The target was a DUF4279 domain-containing protein from Janthinobacterium, with the sequence: MVKLSVHGDDPTLKSILEVLPTDPERQWRKGEAKGAAGRVHLDSGFEVVIAQASKAQVLPSRIRSYLTECRSRGVTFSMPRIVAELQLELNGDDTLDAPLDLTLADMQHLTEMGISLSLVTRCAEA

The starting design was an 88-residue minibinder: GDVYKFHILLFKFNYTEDDLEFLAVLARAVEDLLKIARAGRTTKKAEKRIEEYLERLEELMKLVSKEARGYIEYLKGELDKLYEDIMN

The predicted pose of the binder on its target:
Amino acid sequence: MVKLSVHGDDPTLKSILEVLPTDPERQWRKGEAKGAAGRVHLDSGFEVVIAQASKAQVLPSRIRSYLTECRSRGVTFSMPRIVAELQLELNGDDTLDAPLDLTLADMQHLTEMGISLSLVTRCAEA
Amino acid sequence: GDVYKFHILLFKFNYTEDDLEFLAVLARAVEDLLKIARAGRTTKKAEKRIEEYLERLEELMKLVSKEARGYIEYLKGELDKLYEDIMN
């Protein structure tokens, strides 16, 4: 699964959300409750599911298509007062020998769009 | 189970092509390590591929820009810690 996570200045986020290709899966505002124990969100943010596929090989093309669509709508994430992150949630078992190949061109595209990269997984049960 | 996260700041510097190549190979190595951790097992192919990436990163380290070098060295250190944690 691939998510775009953006957080920061609420007015800037609202402007982005008006033109974003996909409705967010999650949104929050600064000061809203964050789980239990009286914790609150330190800034506003949203998350968008860019791709959810059973075949990891299709994820790079879906990422490229989404970023291209954002750019065609005049949306980038290089704006001050926000932080954007592409989160790659990695599956292990069936795809161990079938890597998700991000190329130099993909890294350059993320840099131009103002998007950082995060790779995330949960360990299998022992 | 535990959660592993590896974060790469892509907008921090004016990265050269050599810097971006380092980051792409780094991301591939992290991908393979995280898949091994997720699966709870490894293969000879995945281990060989990780070792090849590590060798390539050592070569690229000599070519990275002065501006990005400190951060790239930090990322390589974090990769080495991740490798030890997952493979040992």
């Amino acid at each position: 699964m691939v998510k775009l996570s953006v957080h920061g200045d609420d007015p800037t986020l609202k402007s982005i959300l008006e033109v974003l290709p996909t409705d967010p899966e999650r949104q929050w505002r600064k000061g809203e409750a964050k789980g239990a124990a009286g914790r609150v969100h330190l800034d506003s943010g949203f998350e968008v599911v860019i791709a959810q596929a059973s075949k990891a090989q299709v994820l790079p093309s879906r990422i490229r298509s989404y970023l291209t669509e954002c750019r065609s709508r005049g949306v980038t994430f290089s704006m001050p007062r926000i932080v954007a992150e592409l989160q790659l949630e990695l599956n292990g078992d069936d795809t161990l020998d079938a890597p998700l190949d991000l190329t130099l061109a993909d890294m350059q595209h993320l840099t131009e769009m103002g998007i950082s990269l995060s790779l995330v997984t949960r360990c299998a049960e022992a | 189970g535990d959660v592993y996260k590896f974060h790469i700041l892509l907008f921090k510097f004016n990265y050269t092509e050599d810097d971006l190549e380092f980051l792409a190979v780094l991301a591939r190595a992290v991908e393979d390590l995280l898949k091994i951790a997720r699966a709870g097992r490894t293969t000879k192919k995945a281990e060989k591929r990780i070792e090849e990436y590590l060798e390539r990163l050592e070569e690229l380290m000599k070519l990275v820009s002065k501006e990005a070098r400190g951060y790239i060295e930090y990322l390589k250190g974090e990769l080495d810690k991740l490798y030890e944690d997952i493979m040992n």

The site comprised a target strand running from Ser116 to Arg122, a helix bearing Met107, and a long loop around Leu96. The binder paired its first strand with the target strand and laid its first helix across neighbouring leucines. All structures and changes in binding described here came from computation, not from experiment.

## Trial 1: Phe6Arg

Phe6, midway along the binder's first strand, shared backbone hydrogen bonding with target Leu119. With arginine there, predicted binding was far weaker, and the substitution was discarded. The complex could no longer be modelled reliably. Exchanging an aromatic ring for a charge may have disrupted the hydrophobic packing that positioned the strand.

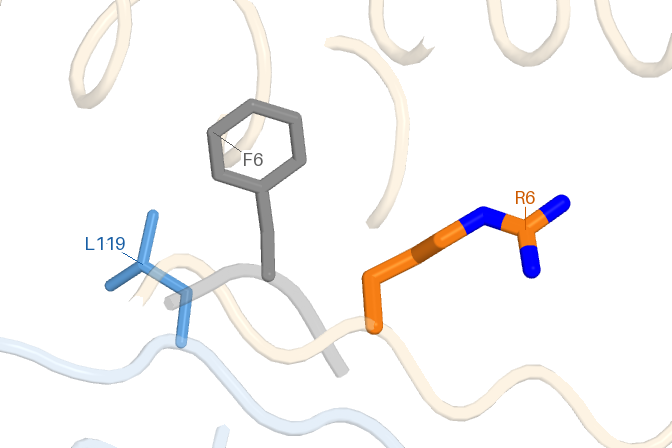
Phe6Arg beside target Leu119, with the old side chain in gray, the new one in orange and the target in blue. Throughout, dashed lines are the polar contacts of just the one model drawn; a bond that most other predictions lack is treated as absent in the text.

## Trial 2: Leu9Phe

In the loop following that strand, binder Leu9 only grazed target Ser116. Phenylalanine ranked about the same and was not kept. Although binder Leu20 gained contact with target Leu104, the ring itself made equally little contact with Ser116, so its bulk probably added little.

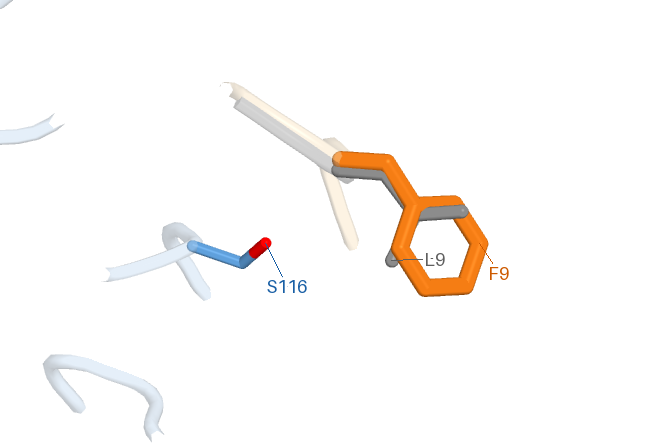
Leu9Phe with target Ser116.

## Trial 3: Lys5Tyr

Lys5, on the binder's strand, rested against target Val120. Tyrosine left predicted affinity essentially unchanged, and the parent sequence stood. The new side chain met target Ser118 and Val120 and hydrogen-bonded to Glu85 and Ser118. Such bonds may only have repaid the cost of displacing water.

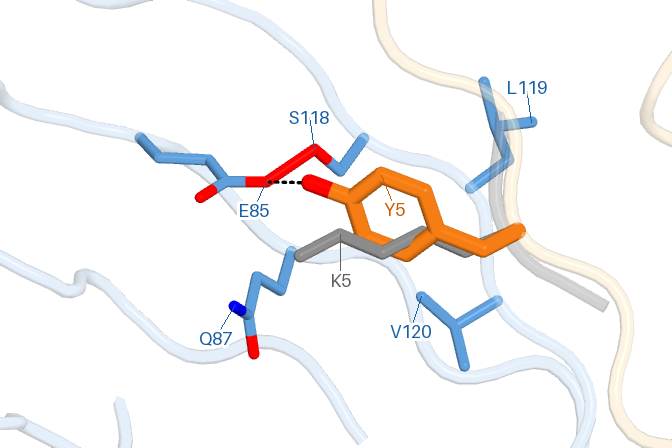
Lys5Tyr among target Glu85, Ser118 and Val120.

## Trial 4: Arg38Ile

Arg38, in the binder's first helix, touched target Asn91 and hydrogen-bonded to the backbone of Arg122. The isoleucine variant came out level and was set aside. It lay against target Leu90, Asn91, Gly92 and Thr121, while binder Leu34 lost contact with target Val120. The new packing apparently balanced what was given up.

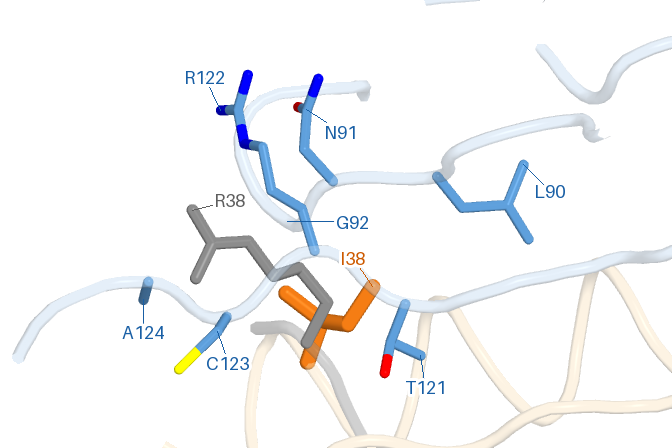
Arg38Ile near target Leu90, Asn91, Gly92, Thr121 and Arg122.

## Trial 5: Asp32Phe

Asp32, in the same binder helix, had marginal contact with target Leu96. Substituting phenylalanine made no appreciable difference to the prediction, so aspartate stayed. The ring reached target Leu96, Asp97 and Pro99, but this loop surface was perhaps too exposed to reward it.

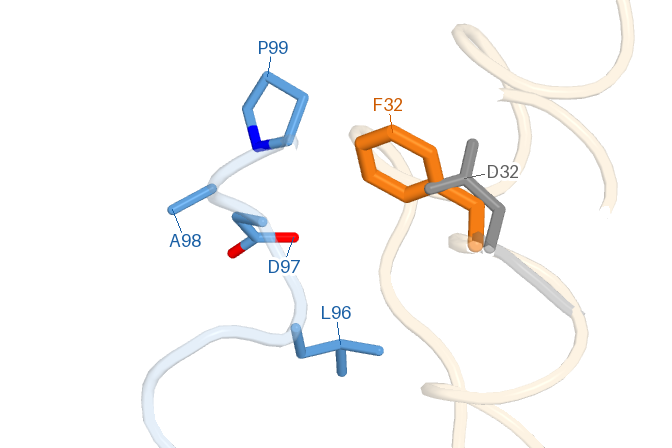
Asp32Phe beside target residues Leu96 to Pro99.

## Trial 6: Arg41Asp

Arg41, in the loop between the binder's first and second helices, brushed target Leu96. Aspartate was expected to reduce affinity and was rejected. It made no persistent contact with the target. The nearby target loop carried Asp93, Asp94 and Asp97, making charge repulsion a plausible cause.

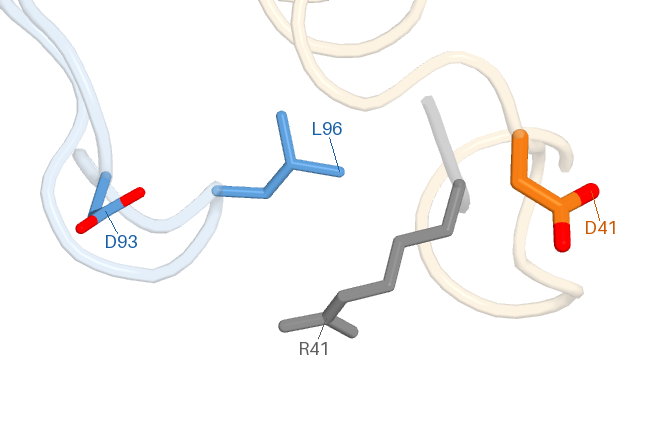
Arg41Asp with target Asp93 and Leu96.

## Trial 7: Asp2Lys

Near the binder's amino terminus, Asp2 was hydrogen-bonded to target Cys123, backbone to backbone. The lysine variant ranked better and became the parent sequence. The bonding was unchanged, so direct contacts did not explain the gain. Removing a negative charge may have eased repulsion from the acidic target, whose Glu125 lay nearby.

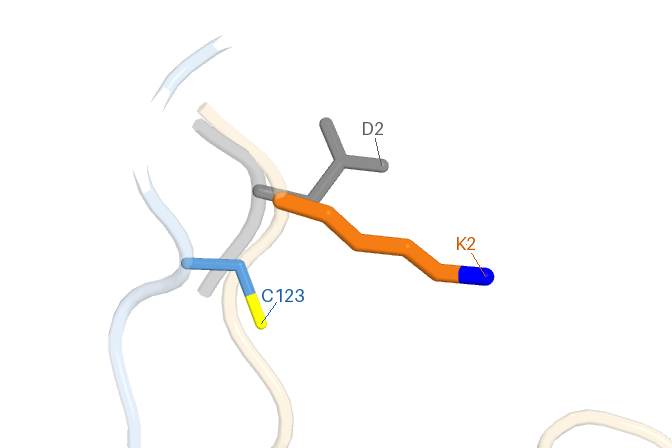
Asp2Lys next to target Cys123.

## Trial 8: Phe11Thr

Phe11, in the loop after the binder's first strand, lay against target Gly114 and Ser116. Predicted affinity was higher with threonine, which joined Lys2 in the parent sequence. Thr11 touched only Gly114. Binder Lys5 also lost a salt bridge to target Glu85, and binder His7 lost contacts with target Glu85 and Leu117. These losses offered no explanation, although a small polar residue may have suited the loop better than a bulky ring.

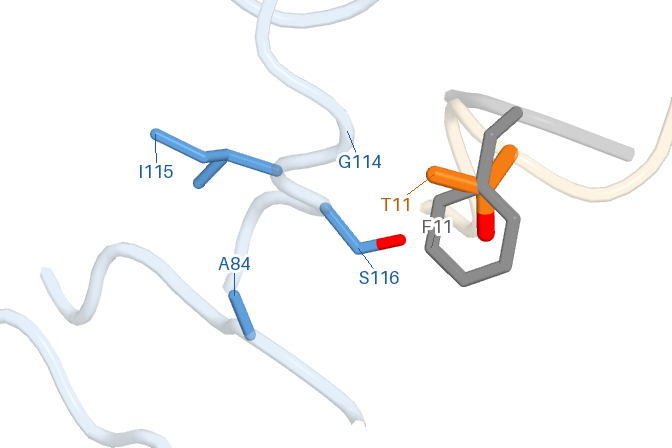
Phe11Thr near target Gly114, Ile115 and Ser116.

## Trial 9: Tyr4Ile

Binder Tyr4 paired with the backbone of target Thr121 and leaned on both Thr121 and Cys123. Isoleucine ranked alongside the parent sequence and was not adopted. It gave up the packing against Thr121 but preserved the pairing and the Cys123 contact, suggesting that this strand position did not require a ring.

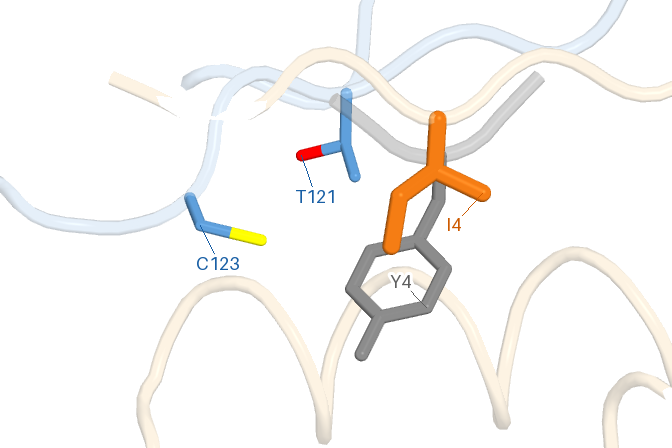
Tyr4Ile with target Thr121 and Cys123.

## Trial 10: Glu31Val

From the binder's first helix, Glu31 contacted target Leu90, Pro99 and Leu100 and hydrogen-bonded to the Leu100 backbone. Valine came out ahead in the prediction and was carried forward with Lys2 and Thr11. It lacked the hydrogen bond but nestled among target Leu90, Leu100 and Leu119. Elsewhere, binder Leu10, Ala24 and Arg41 gained contacts with target Thr111, Thr103 and Leu96, respectively. Burying a carboxylate is costly, so a compact nonpolar side chain probably matched this leucine cluster better.

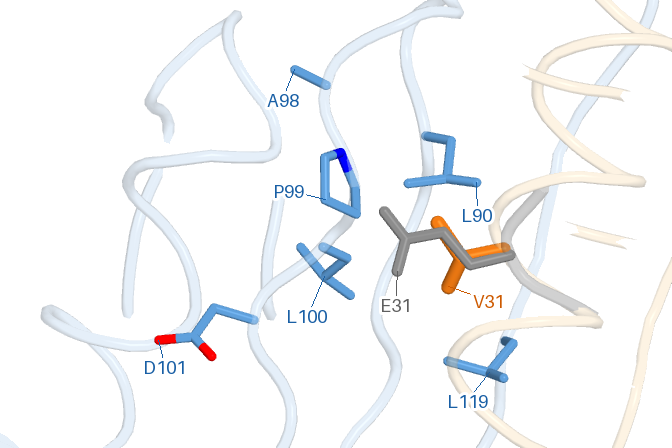
Glu31Val among target Leu90, Pro99, Leu100 and Leu119.

## Trial 11: Arg49His

Arg49, in the binder's second helix, hydrogen-bonded to the backbones of target Leu96 and Asp97 and touched Pro99. Predicted binding was similar with histidine, and arginine was retained. The shorter side chain only skimmed Asp97 and Pro99, which implied that the lost bonds had contributed little overall.

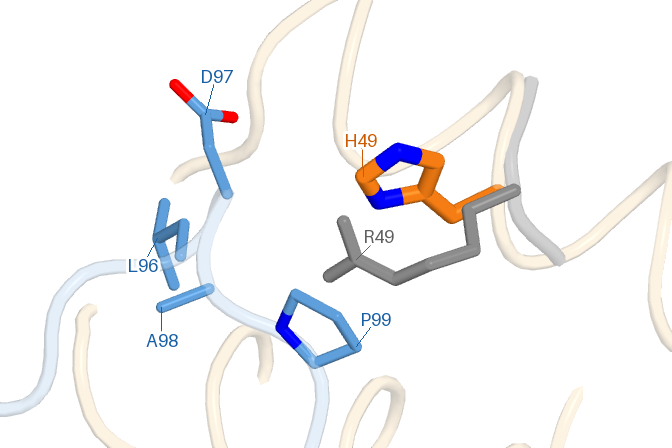
Arg49His beside target Leu96, Asp97 and Pro99.

## Trial 12: Tyr15Leu

Binder Tyr15, in the loop before the first helix, scarcely reached target Thr111. Leucine neither raised nor lowered the ranking appreciably and was not kept. It remained just as peripheral, which probably explained the tolerance, although contacts shifted elsewhere.

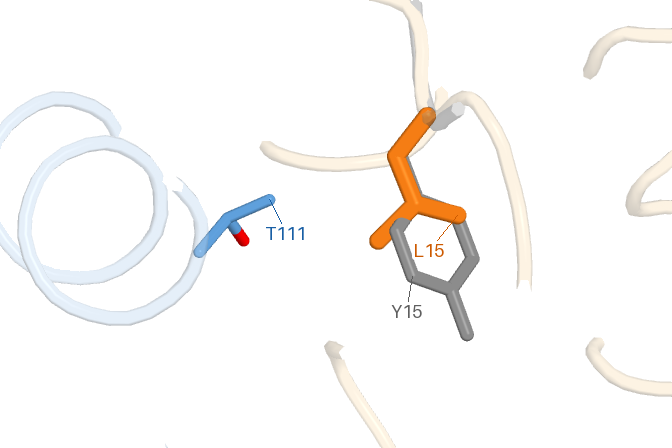
Tyr15Leu with target Thr111.

## Trial 13: Ala27Val

Ala27, in the binder's first helix, lightly touched target Leu102, Met107, Leu117 and Leu119. The valine variant finished level, leaving the parent sequence in place. Valine fitted more closely against Met107, Leu117 and Leu119, but binder Ile8 and Val31 lost packing with target Leu117 and Leu90, respectively. Filling this space may have displaced its neighbours.

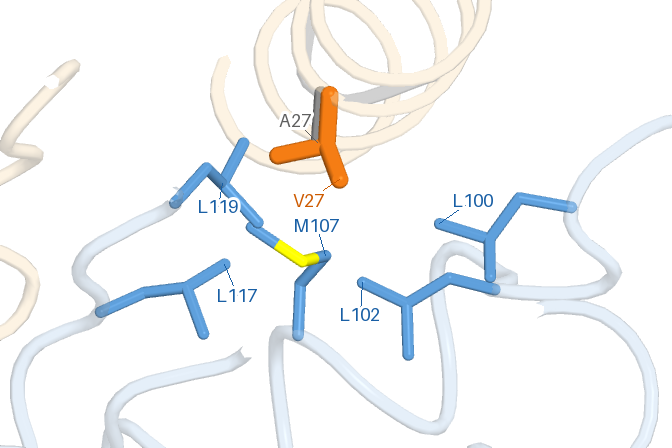
Ala27Val among target Leu102, Met107, Leu117 and Leu119.

## Trial 14: Ile8Leu

On the binder's strand, Ile8 engaged target Leu117 through both backbone pairing and packing. Leucine gave comparable predicted affinity and was not carried forward. Both interactions survived, so the two isomers seemed to serve equally well.

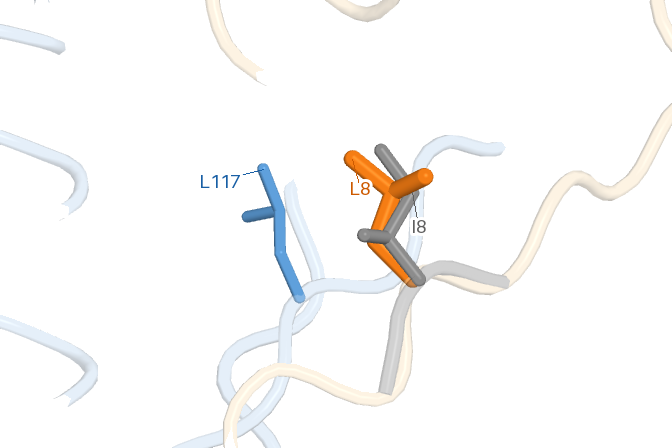
Ile8Leu next to target Leu117.

## Trial 15: Lys35Met

Lys35, in the binder's first helix, lay against target Asp94 and hydrogen-bonded to the backbone of Ala98. The prediction hardly moved with methionine, and lysine stayed. Methionine contacted target Leu90 instead, apparently trading polar loop interactions for hydrophobic contact of similar value.

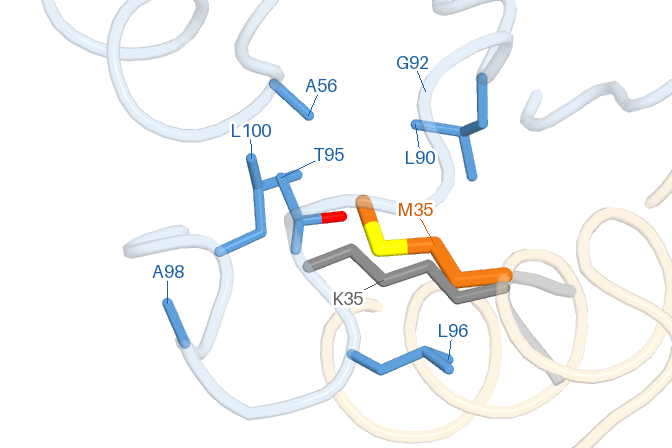
Lys35Met near target Leu90, Leu96 and Ala98.

## Trial 16: Arg38Tyr

In the parent sequence, binder Arg38 touched target Asn91 and hydrogen-bonded to the backbones of Asn91 and Arg122. Tyrosine ranked about equally and was set aside. It kept the bond to Asn91 and rested against both residues. Together with the isoleucine result, this suggested that several kinds of sizeable side chain could serve at this helix position.

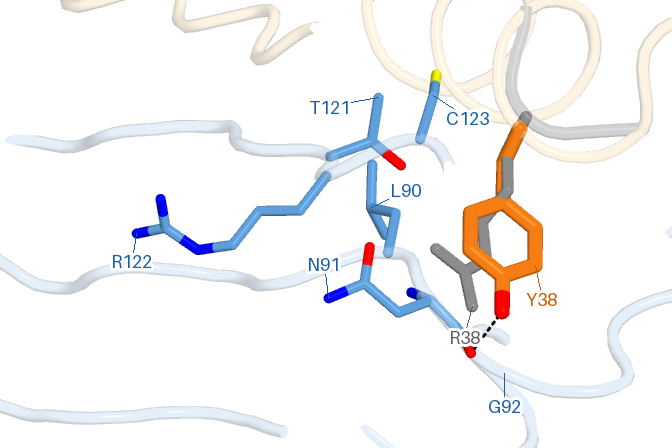
Arg38Tyr with target Asn91 and Arg122.

## Trial 17: Lys2Met

Binder Lys2 met target Cys123 through backbone hydrogen bonding. Replacing it with methionine left predicted binding much as it was, so lysine remained. The backbone interaction persisted. Because a neutral residue did as well, the earlier gain here probably reflected removal of aspartate more than addition of a positive charge.

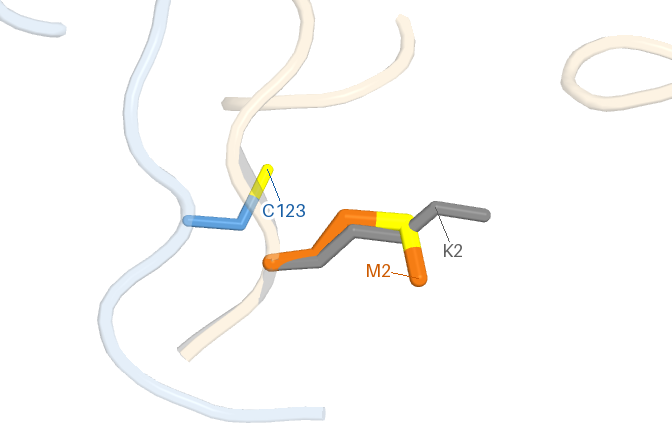
Lys2Met beside target Cys123.

## Trial 18: Ile36Phe

Ile36, in the binder's first helix, made glancing contact with target Leu96. Phenylalanine was expected to leave affinity about the same and was not adopted. The ring settled against Leu96 while binder Ala46 lost its contact with that residue, so one interaction may simply have replaced another.

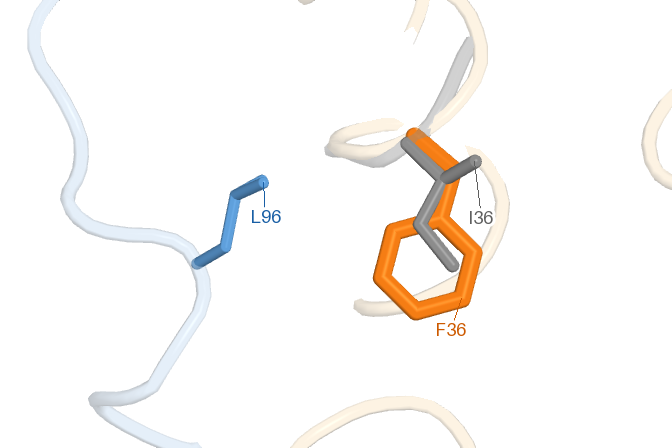
Ile36Phe with target Leu96.

## The final design and the target's preferences

The best design was Asp2Lys + Phe11Thr + Glu31Val, whose predicted binding was far stronger than that of the starting design: GKVYKFHILLTKFNYTEDDLEFLAVLARAVVDLLKIARAGRTTKKAEKRIEEYLERLEELMKLVSKEARGYIEYLKGELDKLYEDIMN

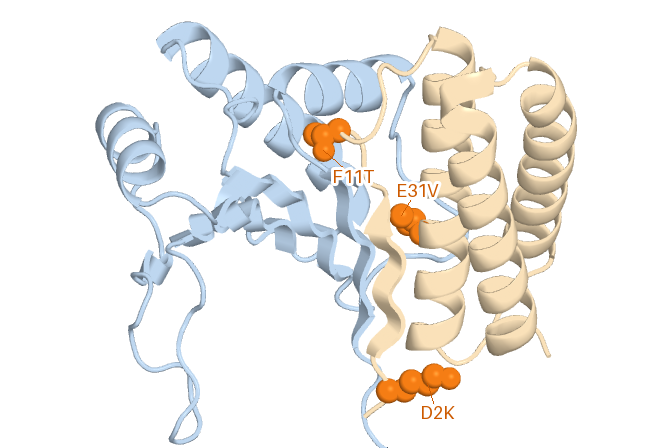
The final complex, with the target in pale blue, the binder in pale orange and the side chains that differ from the start as orange spheres.

The modelled interface rested on backbone pairing of binder residues 2, 4, 6 and 8 with target Cys123, Thr121, Leu119 and Leu117. Alongside it, binder Leu10 and Leu20 covered the target helix around Met107, while binder Val30, Val31 and Leu34 together covered target Leu90, Leu100 and Leu119.

In the binder, the predictions favored keeping phenylalanine at position 6, with a compact hydrophobic residue at 31, a small polar one at 11, and lysine or methionine at 2. Position 4 accepted tyrosine or isoleucine, position 8 isoleucine or leucine, and position 38 varied chemistry, whereas extra aromatic bulk at 5, 9, 32 or 36 brought no clear benefit. The predictions argued against arginine at position 6, phenylalanine at 11, glutamate among the target's leucines at 31, and aspartate at 2 or 41, near acidic parts of the target.